User: The target is a ferritin-like domain-containing protein.

Target sequence: MSNKNEIIKSLQFLVTNLSQAADLHAMQSRIFASQGFSKLAEKYKEHAAEEREFVVKFMDRILDLGGELKLESKEGDKVYKDAVEFIKADFEVSKNGLCEVATFVENAKADYIRMIC

Starting nanobody: QVQLQESGGGSVQAGGSLKLSCAASGRTFSKYFMGWFRQAPGQDREFVATIFSFRNAVYADSVKGRFTISRDNAKNTGYLQMNSLKPEDTAVYYCAAARDYLDLLYGDAEYWGQGTQVTVSS

This is the structural model for those sequences.
């Protein structure tokens, strides 16, 4: 189960996807801040920073395993102007995540939460 | 301090589907990464899937496209949806959890469930 090449492949997948996720969350943070959603902005700033820390950790593990780092292209996820549209799009990916983010949406648009929860 | 209990196993014909559940109790499940492993008789336990985050899951090549891992932190439950099952998928399936994602990916998880049998007949 500890196939080194499979582990390197998995870590590279995460490096590629988390690097884009961090950039997206940083962009969403600045958009939310410009709209006055300071708590939501801070939360996504923290998410971006955490994702970048994991990216570095996974890059180091790839190198420790003798793998090579790859700079891969990935089609970008949509950047949302509206906080409610972002949360709604996020819930379309996972139906189980809807109520976990209720605090974020209450700070942005409480009416949307009442409609979908 | 985390206890894991799998359910949803059983017997199914090739091409069928099963959904496994992993109920967690004890400490806050949301602080742990989770994944699924399996072991067929006479073989080493093998990696099946991990969920790093809501949008990022990693799968063994043998199950990619057929299995989907998910979790619901509000219910302290992880899931493995298994579609297009093959006789080669016959194994005991184990839920695993760890605070360090790399420990989980290497199969060195801190907590393991007791396992649930999945049998796929041709």
């Amino acid at each position: 189960m500890s196939n080194k090449n499979e582990i390197i492949k998995s870590l590279q997948f995460l490096v590629t996807n988390l690097s884009q996720a961090a950039d997206l969350h940083a962009m969403q943070s600045r958009i939310f801040a410009s709209q006055g959603f300071s708590k939501l902005a801070e939360k996504y700033k923290e998410h971006a920073a955490e994702e970048r820390e994991f990216v570095v950790k996974f890059m180091d593990r790839i190198l420790d395993l003798g793998g090579e780092l790859k700079l891969e292209s990935k089609e970008g996820d949509k950047v949302y102007k509206d906080a409610v549209e972002f949360i709604k799009a996020d819930f379309e990916v996972s139906k189980n995540g809807l109520c976990e983010v209720a605090t974020f949406v209450e700070n942005a648009k409480a009416d949307y939460i009442r409609m979908i929860c | 301090q985390v206890q894991l209990q799998e359910s949803g196993g059983g017997s199914v014909q090739a091409g069928g589907s099963l959904k496994l559940s992993c109920a967690a109790s004890g400490r806050t499940f949301s602080k742990y990464f989770m994944g699924w492993f399996r072991q067929a008789p006479g073989q080493d336990r093998e990696f099946v899937a991990t969920i790093f985050s809501f949008r990022n899951a990693v799968y063994a090549d043998s199950v990619k496209g057929r299995f989907t891992i998910s979790r619901d932190n509000a219910k302290n439950t992880g899931y493995l949806q298994m579609n297009s099952l093959k006789p080669e998928d016959t194994a005991v399936y184990y839920c695993a959890a760890a605070r360090d994602y790399l420990d989980l990916l290497y199969g060195d998880a801190e907590y393991w469930g007791q396992g649930t049998q999945v049998t796929v007949s041709s």

Advisor: All structures and outcomes here come from computational prediction, with nothing measured in a lab.

User: Numbering each chain sequentially, what does F52L/F54Y/L105V do? The binder's Phe52 rests on target Leu14, Leu18, Phe54 and Phe58, its own Phe54 on target Asp90, and its Leu105 on target Ser10 and Leu11.

Advisor: Predicted binding is reduced, so the starting nanobody remains the working design. Tyr54 adds hydrogen bonds to target Asp90, but Leu52 loses target Leu14, and Val105 shifts to target Met1 and Ile7. Poorer hydrophobic packing may outweigh the new bonds.

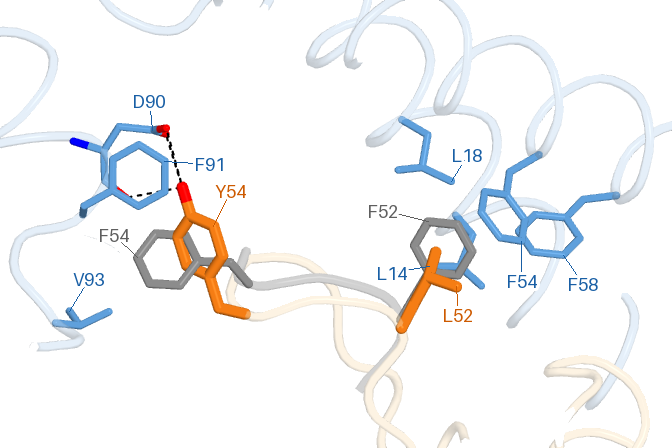
F52L and F54Y near target Leu14, Leu18, Phe54, Phe58 and Asp90, with old side chains gray, new ones orange and target residues blue. The close-ups each come from a single predicted structure, whose polar contacts are dashed; the text goes by what most predictions agree on, which may be fewer bonds.

User: What about D100H/L102Q/Y106F in CDR3? Asp100 forms a salt bridge with target Lys57, Leu102 sits against target Leu11, Lys57, Phe58 and Arg61, and Tyr106 touches target Ile7.

Advisor: This is predicted to impair binding severely, and the binder cannot be placed reliably. Losing the salt bridge or putting polar glutamine against hydrophobic residues could each contribute.

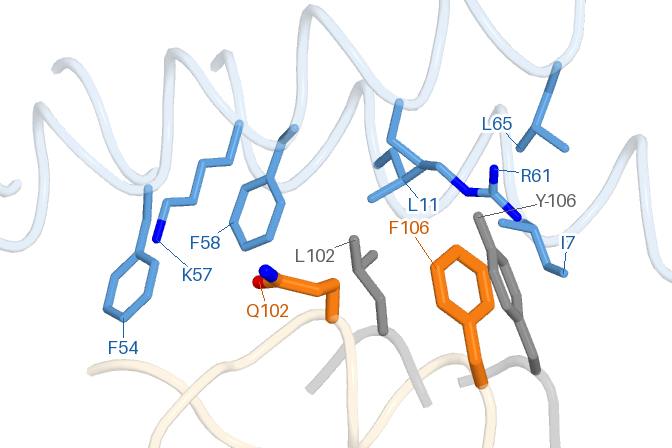
Y106F and L102Q near target Ile7, Leu11, Phe58 and Arg61.

User: F52W/V58R/L102H changes Phe52 and Leu102 along with CDR2's Val58, which lies on target Ser10, Phe13 and Leu14. How does it fare?

Advisor: The design is predicted to bind far more weakly, with no dependable arrangement. Added bulk, charge and polarity probably fit this largely hydrophobic surface poorly.

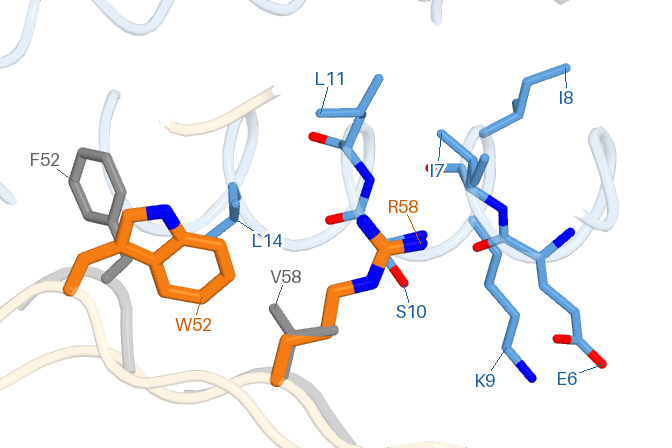
F52W and V58R, overlaid on the working design's pose, near target Ser10, Leu11 and Leu14.

User: And Y101F/L102R/G107D? Beside Leu102, the binder's Tyr101 covers target Leu14 and Phe58, while its Gly107 grazes target Met1.

Advisor: Predicted binding falls sharply, leaving the geometry uncertain. Arg102 would bring positive charge toward target Lys57 and Arg61, a plausible cost, though the other mutations may share the blame.

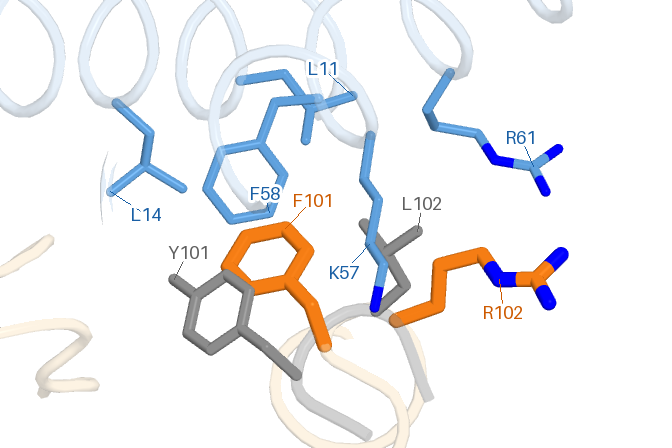
L102R and Y101F near target Leu14, Lys57, Phe58 and Arg61.

User: What happens with R55F/D100Y/L105Y? CDR2's Arg55 brushes target Asp77, Ala89 and Asp90, Asp100 pairs with target Lys57, and Leu105 meets target Ser10 and Leu11.

Advisor: The set is predicted to be very damaging, and no trustworthy complex emerges. The rings remove two charges that complement the target, and tyrosine may be too large at 105.

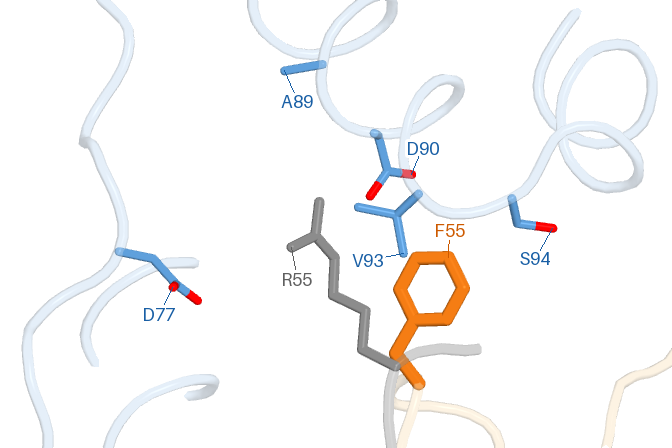
R55F, overlaid on the working design's pose, near target Asp77, Ala89 and Asp90.

User: R55E/Y101S/Y106A reverses Arg55's charge and trims the binder tyrosines that touch target Leu14, Phe58 and Ile7. What follows?

Advisor: Much weaker binding is predicted, without a clear placement. Glu55 could repel the target's nearby aspartates, and serine probably cannot cover the surface that Tyr101 does.

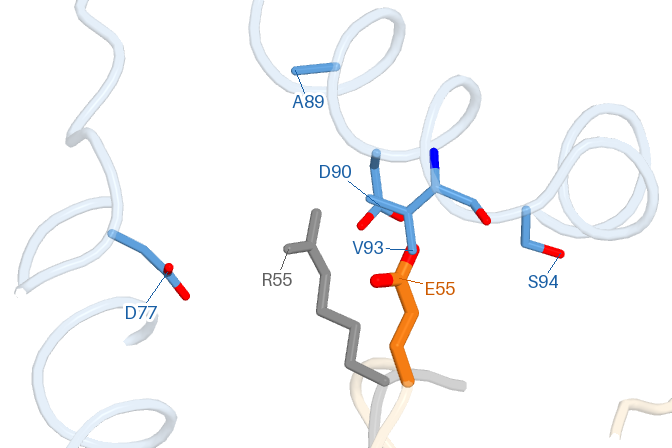
R55E, overlaid on the working design's pose, near target Asp77 and Asp90.

User: How about F54G/V58D/D100G? These binder positions meet target Asp90, the patch around target Phe13, and target Lys57, respectively.

Advisor: Predicted binding is greatly reduced, and the contacts cannot be read reliably. Aspartate would be costly to bury against target Phe13 and Leu14, while the glycines give up side-chain contacts and may loosen the loops.

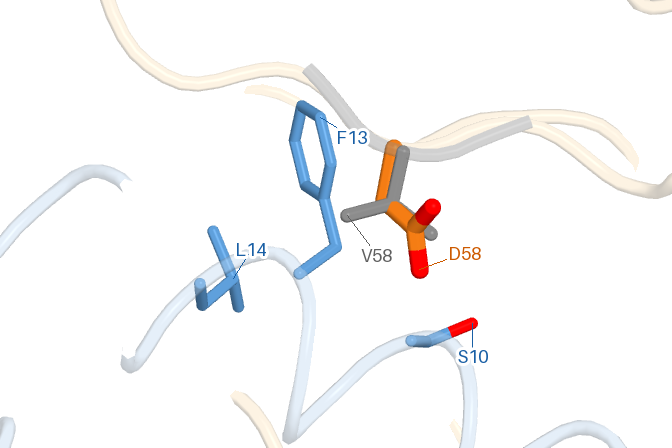
V58D, overlaid on the working design's pose, near target Ser10, Phe13 and Leu14.

User: F52I/R55G/N56S stays within CDR2, changing Phe52 on its hydrophobic patch, Arg55 by the target's aspartates, and Asn56, which skims target Leu14, Asn17 and Leu18. What is the effect?

Advisor: It is predicted to impair binding heavily, with no convincing fit. Since Arg55 and Asn56 touch only lightly, losing the Phe52 ring is a reasonable suspect, though a change in loop shape is also possible.

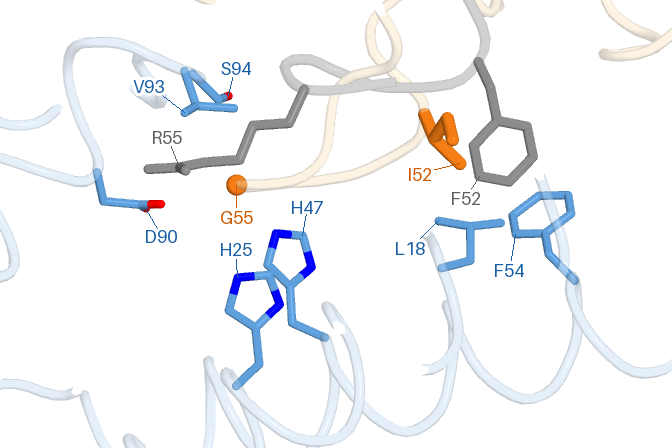
F52I and R55G near target Leu18, Phe54 and Asp90.

User: What does A57M do alone? The binder's Ala57 only just reaches target Phe13.

Advisor: It is predicted to be tolerated, with no clear gain, and is not kept. Methionine makes similarly faint contact, so its extra length apparently finds little to grip, although neighboring Asn56 settles against target Leu14.

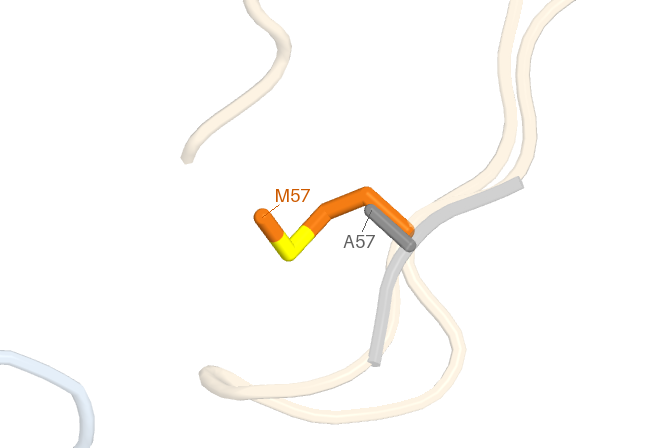
A57M, with no target residue close enough to be drawn.

User: And F33S? In CDR1, Phe33 leans on the target's Phe54.

Advisor: This single mutation is predicted to be severely damaging, leaving the binder's position unresolved. The aromatic contact probably matters a great deal, though the ring may also support the binder's loops.

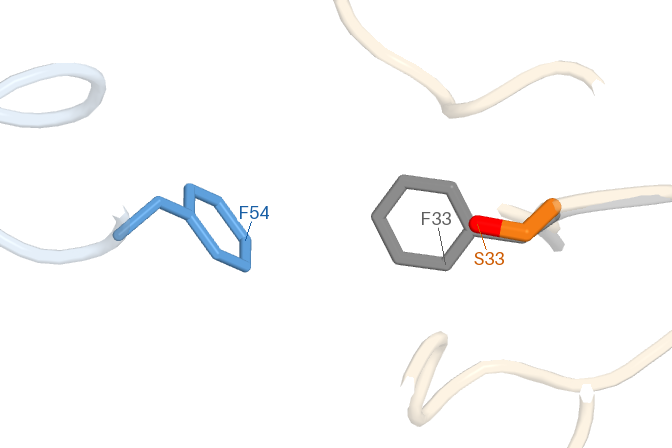
F33S, overlaid on the working design's pose, beside target Phe54.

User: What about Y106E, where the binder's tyrosine rests on target Ile7?

Advisor: Predicted binding is improved, and this becomes the working design. Glu106 still touches Ile7 and adds a salt bridge to target Arg61, while framework Asp61 gains a backbone hydrogen bond to target Glu6. Glutamate likely suits the spot because its carbon stem preserves packing while its tip reaches a positive charge.

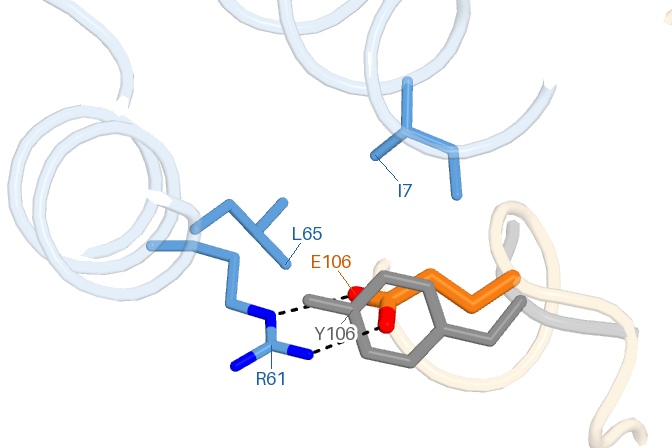
Y106E near target Ile7, Arg61 and Leu65.

User: On that background, what does F33K/V58L/L102Y do? The old residues contact target Phe54, the Phe13 patch and the region around target Phe58, respectively.

Advisor: Binding is predicted to be far weaker, and no reliable complex forms in the model. Losing the Phe33 ring could suffice, as serine suggests, but the larger residues at 58 and 102 may also crowd the interface.

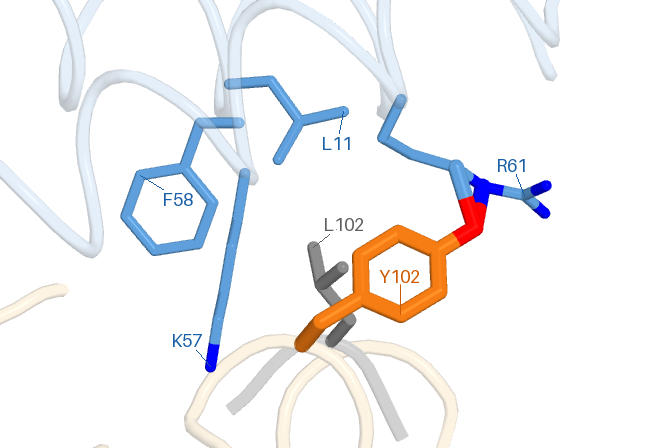
L102Y near target Leu11, Lys57, Phe58 and Arg61.

User: And F54G/Y101V/L102I? The binder's Phe54 now lies against target Phe91 and Glu92, while Tyr101 and Leu102 share target Phe58 and reach target Leu14 and Leu11, respectively.

Advisor: The design is predicted to bind more weakly. Val101 loses target Leu14, Ile102 loses target Leu11, and Gly54 merely grazes target Val93. Binder Arg55 picks up Val93, but the hydrogen bond to target Glu6 disappears. Reach and shape appear to matter as well as hydrophobicity.

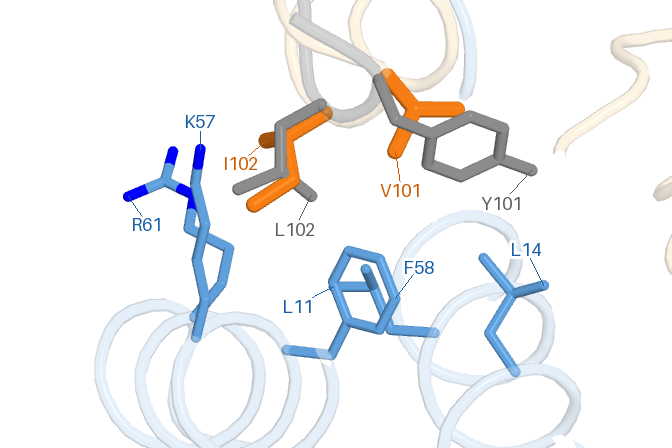
L102I and Y101V near target Leu11, Leu14 and Phe58.

User: What about S53N/F54H/L104V? The binder's Ser53 hydrogen-bonds to target Glu92, its Phe54 touches target Phe91 and Glu92, and its Leu104 has no consistent target contact.

Advisor: The combination is predicted to be advantageous and joins Y106E in the working design. His54 keeps the packing and adds a hydrogen bond to the backbone of target Phe91. Asn53 only brushes target Leu18 and Glu92, and Val104 stays clear. A polar ring may suit this target loop, but no mutation can be credited separately.

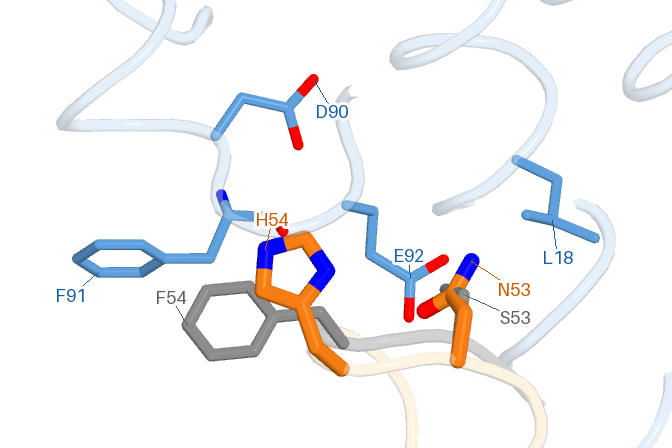
F54H and S53N near target Leu18, Asp90, Phe91 and Glu92.

User: Does E110D matter? CDR3's Glu110 has no lasting contact with the target.

Advisor: Predicted binding is essentially unchanged, so it is left out. Asp110 also stays off the target. Binder His54 trades its packing and hydrogen bond with target Phe91 for contact with target Val93, suggesting that this bond is dispensable.

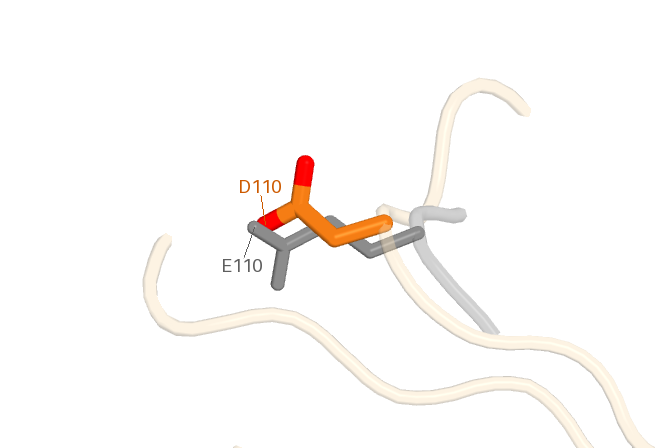
E110D, with no target residue near enough to be shown.

User: And M34F, at a CDR1 position that makes no regular target contact?

Advisor: It is predicted to be tolerated without benefit and is not adopted. Phe34 does not engage the target either. Binder His54 again lets go of target Phe91, a shift that the contacts do not explain.

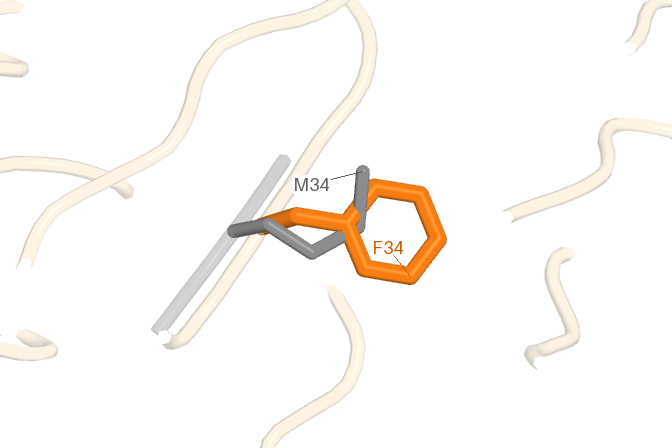
M34F, with no target residue within drawing range.

User: Which design is best overall?

Advisor: The one carrying S53N/F54H/L104V/Y106E. It is predicted to bind much more tightly than the start, although confidence in its modelled interface is only moderate.

Its sequence: QVQLQESGGGSVQAGGSLKLSCAASGRTFSKYFMGWFRQAPGQDREFVATIFNHRNAVYADSVKGRFTISRDNAKNTGYLQMNSLKPEDTAVYYCAAARDYLDVLEGDAEYWGQGTQVTVSS

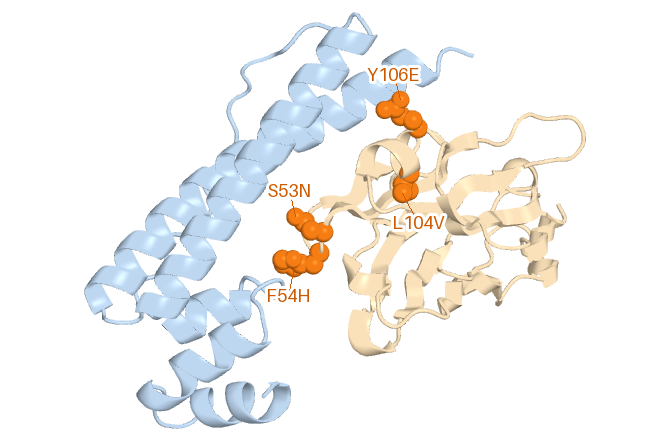
The whole final complex, with the target pale blue, the binder pale orange and side chains that differ from the start as orange spheres.

User: What does this target want from a binder?

Advisor: The predictions favor close hydrophobic coverage of its helices, especially target Leu11, Phe13, Leu14, Leu18, Phe54 and Phe58. The binder supplies this with aromatic Phe33, Phe52 and Tyr101 and aliphatic Val58, Leu102 and Leu105. Only Phe33 is tested alone, so the case for the others rests on contacts and combined mutations.

Around that core, the predictions favor complementary charges: binder Glu106 for target Arg61, which has the clearest support, Asp100 for target Lys57, Asp61 for target Lys9, and Arg55, which forms a salt bridge with target Asp77 in the best design. Histidine at binder position 54, together with Asn53 and Val104, is also favored, while the mutations tried at 34, 57 and 110 make little difference.

The predictions argue against shrinking the core rings, putting polar, charged or bulkier residues at the aliphatic positions, and removing or reversing the charges that pair with the target.